The target is a DUF1456 family protein from Dyella, possibly a single domain of it: MNYRQPPLNRAVNPMKMNWLWRLTCEVGYVGVDDVLSALNEAGIRVSRERALGWFKSEGEDGYFPLTIAELEQNLRALQSVRSGSLHATLSGIAGK

The starting binder is a nanobody, numbered sequentially along its chain: QVQLVESGGGLVQAGGSLRLSCAASGFTSSIFYTHWYRQAPGKEREWVAAITTLTGIIHYADSVKGRFTISRDNAKNTVYLQMNSLKPEDTAVYYCNVRAGGLFRPREEYWGQGTQVTVSA

All structures and outcomes here are computed predictions, and none has been checked by experiment.

What happens with Gly102Trp + Arg107Leu, which makes the binder's CDR3 loop more hydrophobic? The mutant is predicted to be less likely to bind than the starting design. The model cannot place either one on the target with confidence, so no contacts explain the difference. Hydrophobic side chains generally need a matching surface to bury against.

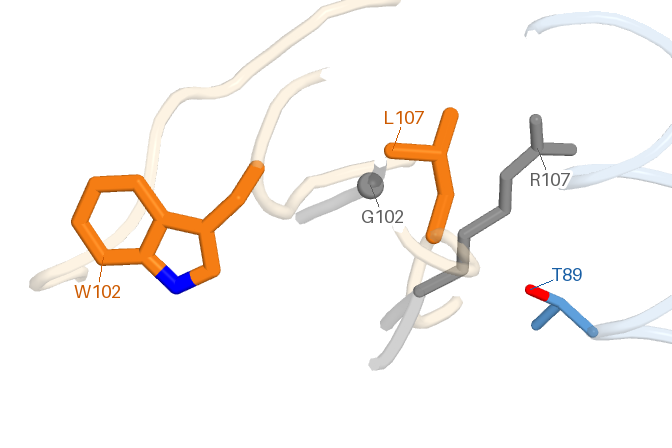
Gly102Trp + Arg107Leu with target Thr89, the old binder overlaid on the new pose; in close-ups, old side chains are gray, new ones orange and target residues blue. Each close-up shows one of several predicted models, with close polar atoms joined by dashes; the text goes by what most predictions agree on, which may be fewer bonds.

How does Tyr33Pro, in CDR1, compare with the start? This mutation is predicted to be deleterious. Proline removes an aromatic ring and a hydroxyl group and constrains the backbone, but with the pose still uncertain, it is unclear which of these matters.

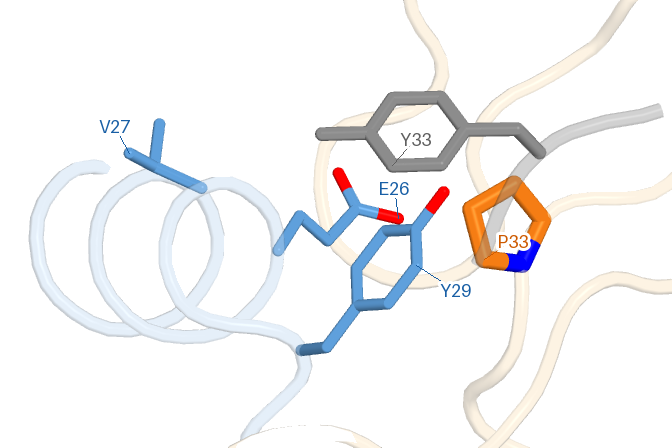
Tyr33Pro with target Glu26, Val27 and Tyr29.

What about Gly101Val, which adds a branched side chain to CDR3? By the model, the mutant is less likely to bind. Valine allows fewer backbone shapes than glycine and might restrict the loop, though there is no reliable complex to support that reading.

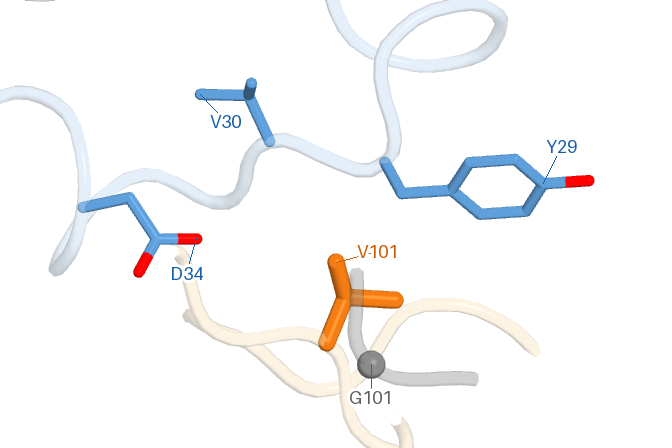
Gly101Val with target Tyr29, Val30 and Asp34.

What is the effect of putting two positive charges into CDR2 with Thr52Lys + Leu54Lys? The pair is predicted to be deleterious. No dependable binding arrangement emerges, and the effects of the two lysines cannot be separated.

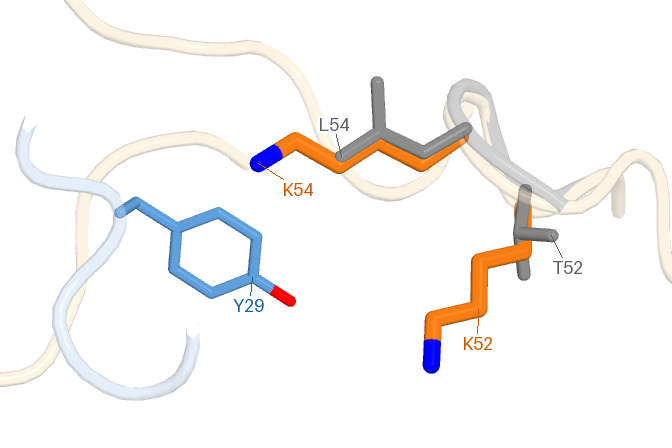
Thr52Lys + Leu54Lys with target Tyr29, the old binder overlaid on the new pose.

How does an aromatic ring fare in the same loop, with Thr55Tyr? The model rates this mutant less likely to bind than the start. Tyrosine keeps a hydroxyl group but carries it much farther from the backbone than threonine does. The binder's placement remains too uncertain to say whether that is the cause.

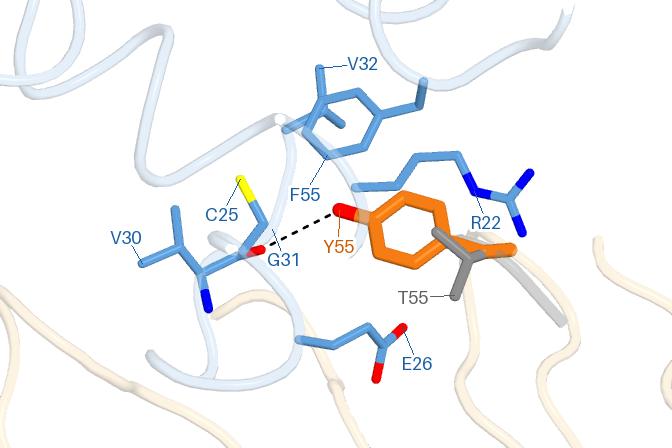
Thr55Tyr with target Arg22, Cys25, Glu26 and Phe55 among others, the old binder overlaid on the new pose.

What comes of Ala100Arg + Phe104Tyr, which adds a charge and a hydroxyl group to CDR3? Together they are predicted to be deleterious. Both offer new ways to form hydrogen bonds, but the model yields no trustworthy pose in which to look for partners.

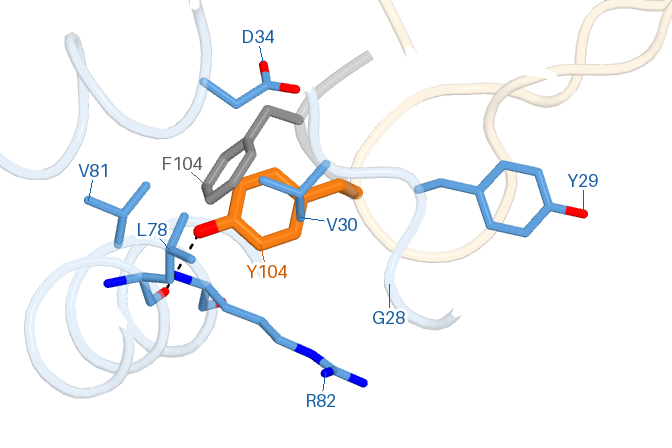
Phe104Tyr, one of the two mutations, with target Tyr29, Asp34, Leu78, Val81 and Arg82 among others.

And if CDR2 and CDR3 change together, with Ile57Pro + Arg105Tyr? Binding becomes less likely, by the model. One mutation stiffens the backbone and the other trades a charge for a ring, yet the complex stays unresolved and offers no explanation. The starting design is still the best design so far.

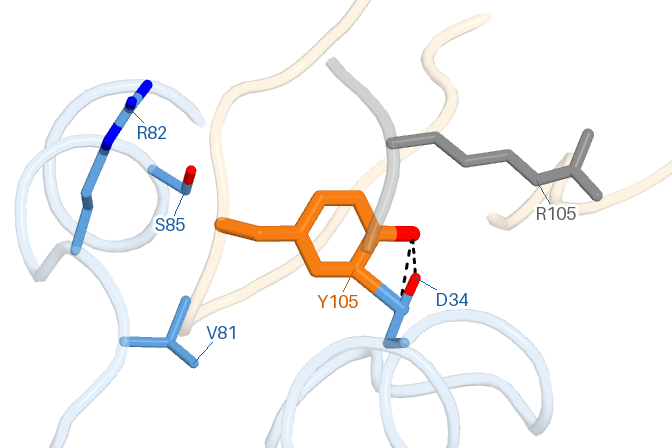
Arg105Tyr, one of the two mutations, with target Asp34, Val81, Arg82 and Ser85, the old binder overlaid on the new pose.

What does Leu54Met, an exchange of one hydrophobic side chain for another in CDR2, do? It is predicted to be beneficial, and a confident pose now appears. The backbone of binder Met54 forms hydrogen bonds with target Arg22 and Glu26, while its side chain lies against those two residues, Cys25 and Phe55. Flexible, unbranched methionine may help the loop settle onto this largely helical patch, although leucine's contacts in the starting design are unknown. Met54 is carried forward.

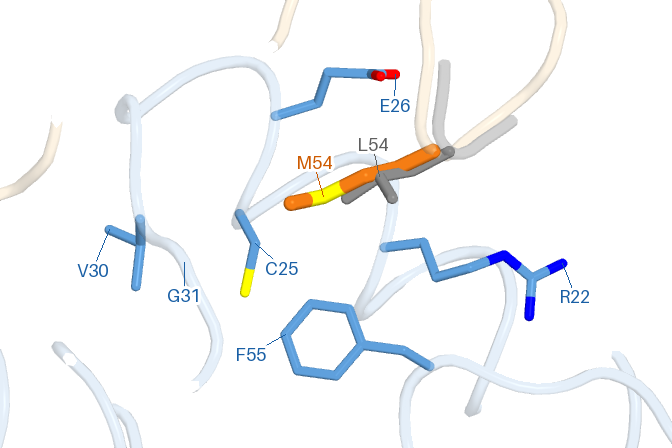
Leu54Met with target Arg22, Cys25, Glu26, Val30, Gly31 and Phe55.

With Met54 in place, what follows from removing a nearby side chain through Thr52Gly? The mutant is far more likely to bind, by the model. Binder Thr52 made a hydrogen bond to target Glu26, whereas glycine only grazes that residue, so the contacts alone do not account for the gain. Glycine may give CDR2 the room or backbone freedom to fit better around Glu26. Losing a hydrogen bond need not make a design worse, and Gly52 joins Met54 in the best design so far.

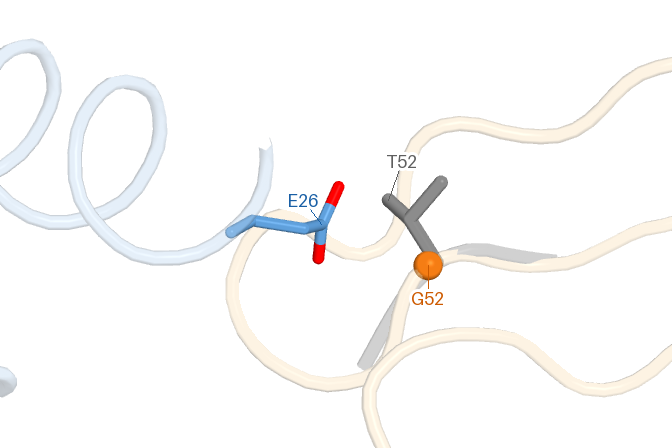
Thr52Gly with target Glu26.

Where does Ile57Thr + Arg99Lys, in CDR2 and CDR3, leave this design? The combination is predicted to be deleterious. Binder Ile57 rested against target Trp19, which the smaller, more polar threonine hardly reaches. Lys99 makes fuller contact with target Tyr29 than arginine did, but binder Phe104 loses its contact with target Ser37. Reduced hydrophobic cover for Trp19 is a plausible cost, though neither mutation is tested alone, and neither is kept.

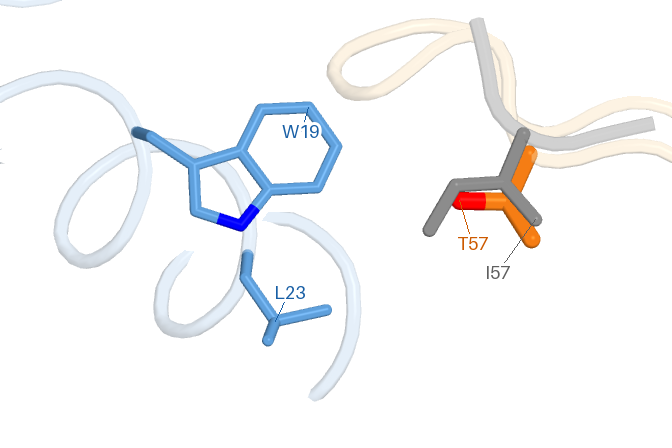
Ile57Thr, one of the two mutations, with target Trp19 and Leu23.

What if CDR1 loses a ring while position 52 gains an amide, in Phe32Gly + Gly52Asn? This mutant is predicted to be much less likely to bind, and the model can no longer settle on a pose. Binder Phe32 had been lying against target Glu26, Tyr29 and Val30, a surface that glycine cannot cover. Asparagine also puts a side chain back where removing one had helped. Either change, or both, could be responsible.

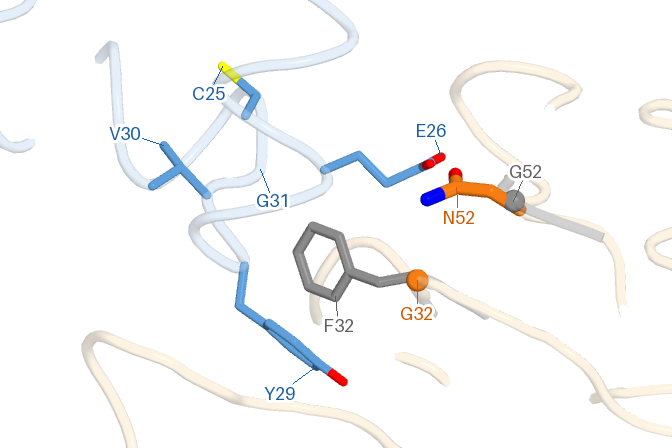
Phe32Gly + Gly52Asn, overlaid on the earlier design's pose, with target Cys25, Glu26, Tyr29, Val30 and Gly31.

How does Met54Leu + Phe104His, restoring the original leucine and altering a CDR3 ring, compare with the best design so far? The pair is predicted to be beneficial. Leu54 keeps the backbone hydrogen bonds to target Arg22 and Glu26 and the contacts with Cys25, Glu26 and Phe55, and it also leans against Arg22. Binder Phe104 sat against target Ser37 and Val81, while histidine only brushes those two, Asp34 and Glu41. Binder Phe32 also loses its contact with Glu26.

A more polar ring may suit the partly acidic surface near position 104, or leucine may fit better now that Gly52 is present; the credit cannot be assigned. Methionine is evidently not required for the pose. Both mutations are carried forward, along with Gly52.

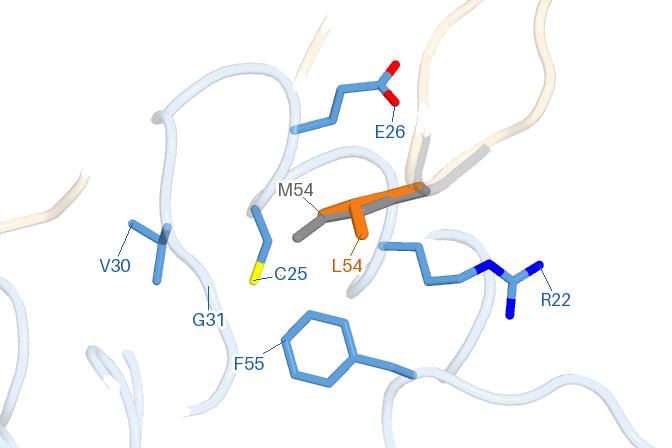
Met54Leu, one of the two mutations, with target Arg22, Cys25, Glu26, Val30, Gly31 and Phe55.

What difference does a single hydroxyl group make in CDR1, with Phe32Tyr? The mutation is predicted to be strongly deleterious. Binder Phe32 nestled against target Tyr29 and Val30, and with tyrosine the model loses confidence in the complex. The likely inference is that this site has no room or hydrogen-bond partner for a polar tip on the ring. Together with the earlier glycine mutant, this suggests that both size and nonpolar character matter at position 32.

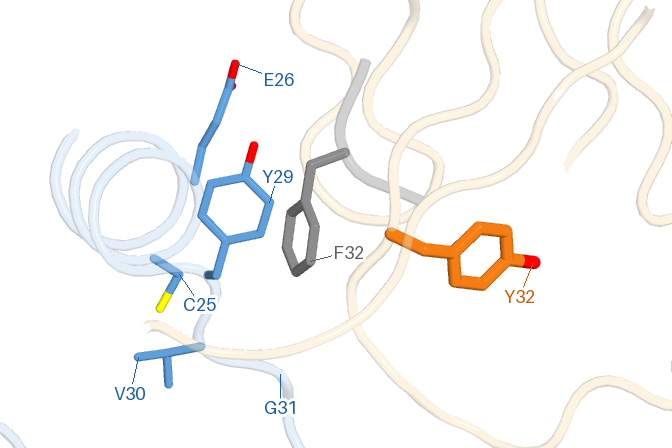
Phe32Tyr with target Cys25, Glu26, Tyr29, Val30 and Gly31.

What is the result of Tyr33Val + Arg107Pro, in CDR1 and CDR3? By the model, the mutant is far less likely to bind. Binder Tyr33 formed a hydrogen bond to the backbone of target Glu26 and lay against Glu26 and Tyr29, whereas valine makes no lasting contact. Pro107 preserves arginine's contact with Tyr29 and removes a positive charge close to target Arg82, and binder Leu103 gains a backbone hydrogen bond to Arg82. These apparent gains do not make up the deficit. Losing the tyrosine probably contributes, but proline may also distort CDR3.

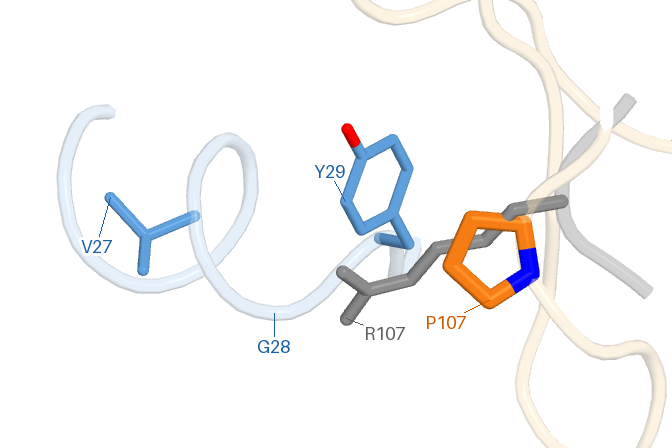
Arg107Pro, one of the two mutations, with target Val27, Gly28 and Tyr29.

How does CDR2 respond to Leu54Pro? The predicted effect is severely deleterious. Proline still touches target Glu26 and Phe55, but both backbone hydrogen bonds disappear, as does the packing against Arg22 and Cys25. Binder Phe32 regains contact with Glu26, while binder Leu103 loses target Leu78. Proline has no backbone NH to donate and restricts the chain's shape, so it probably disrupts the geometry that leucine and methionine both support.

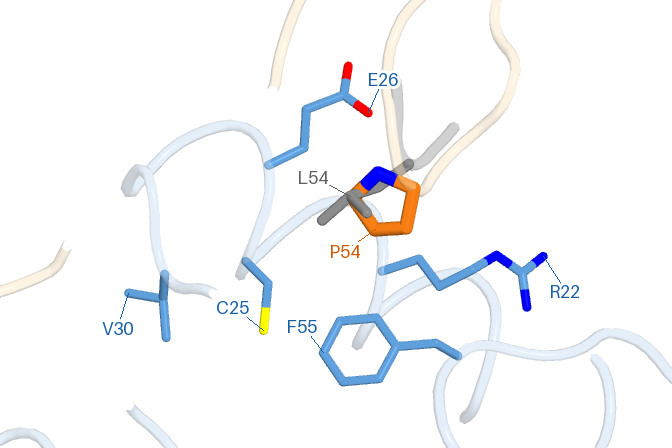
Leu54Pro with target Arg22, Cys25, Glu26, Val30 and Phe55.

What happens when Tyr33Gly removes that CDR1 side chain with no other mutation? It is predicted to be deleterious. The hydrogen bond to the backbone of target Glu26 is lost, along with the ring's contacts with Glu26 and Tyr29. Binder Arg107 gains a hydrogen bond to the backbone of target Val27 and is no longer close to Arg82, which may soften the loss. This single mutation supports the view that Tyr33 contributes in its own right, with a reach that neither glycine nor valine has.

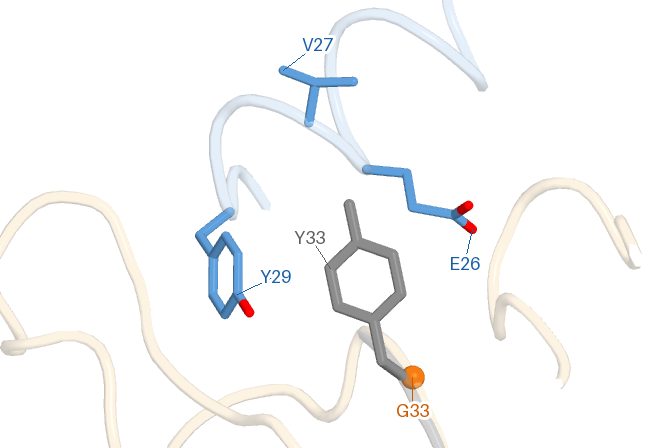
Tyr33Gly with target Glu26, Val27 and Tyr29.

What about Gly52Thr + Leu54Phe, which adds bulk at two CDR2 positions? The model finds this mutant less likely to bind than the best design so far. Thr52 recovers its hydrogen bond to target Glu26, and Phe54 keeps the same backbone bonds and packing partners as leucine. Binder Phe32 gains contact with Glu26, but binder Tyr33 no longer lies against it. The result fits the earlier preference for glycine over threonine, perhaps through crowding around Glu26, although the effect of phenylalanine is not isolated.

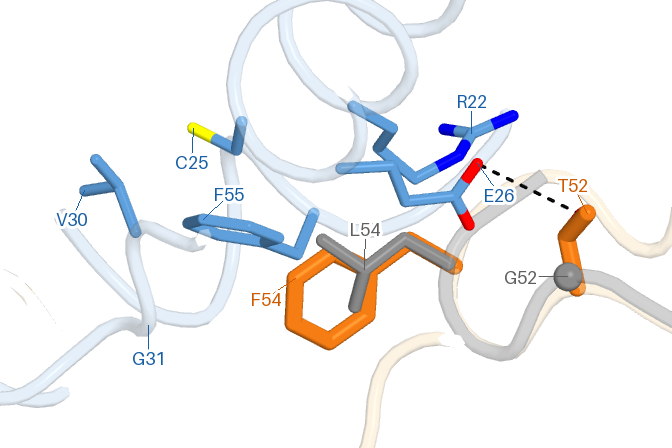
Gly52Thr + Leu54Phe with target Arg22, Cys25, Glu26, Val30, Gly31 and Phe55.

The best design overall is the starting nanobody with Thr52Gly + Phe104His, position 54 having returned to leucine. It has a confident modelled interface and is predicted to be far more likely to bind than the start.

Its sequence is: QVQLVESGGGLVQAGGSLRLSCAASGFTSSIFYTHWYRQAPGKEREWVAAIGTLTGIIHYADSVKGRFTISRDNAKNTVYLQMNSLKPEDTAVYYCNVRAGGLHRPREEYWGQGTQVTVSA

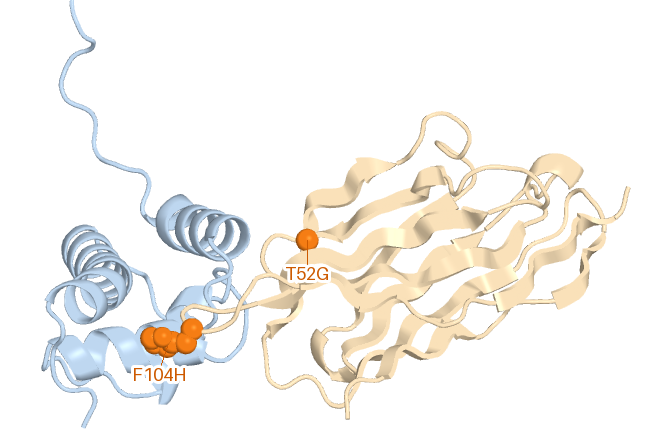
The whole final complex, with the target in pale blue, the binder in pale orange and the side chains that differ from the start as orange spheres.

Against this target, the predictions favor a CDR2 loop that fits closely around Glu26. The backbones of binder Thr53, Leu54 and Thr55 form hydrogen bonds with that glutamate, and Thr55 adds another through its side chain while resting against target Arg22 and Leu23. Position 52 does best as glycine among the residues tried. Position 54 suits a hydrophobic residue such as leucine or methionine, able to cover target Cys25 and Phe55 while its backbone bonds to Arg22 and Glu26.

In CDR1, the model favors two distinct aromatic residues: nonpolar Phe32 against target Tyr29 and Val30, and Tyr33, which lies against Tyr29 and reaches the backbone of Glu26. In CDR3, Arg99 and Arg107 also meet Tyr29, while Leu103 provides a hydrophobic side chain for target Leu78, Val81 and Arg82 and a backbone hydrogen bond to Asp34. His104 is compatible with this interface, though its own benefit is unproven.

The predictions argue against proline at binder position 54, an added hydroxyl at 32, a small residue at 33 and renewed bulk at 52. The like charges of binder Arg107 and target Arg82 remain a possible weakness, but the mutants that relieve it also lose Tyr33 and fare worse, so preserving the contacts around target Glu26 and Tyr29 appears to matter more.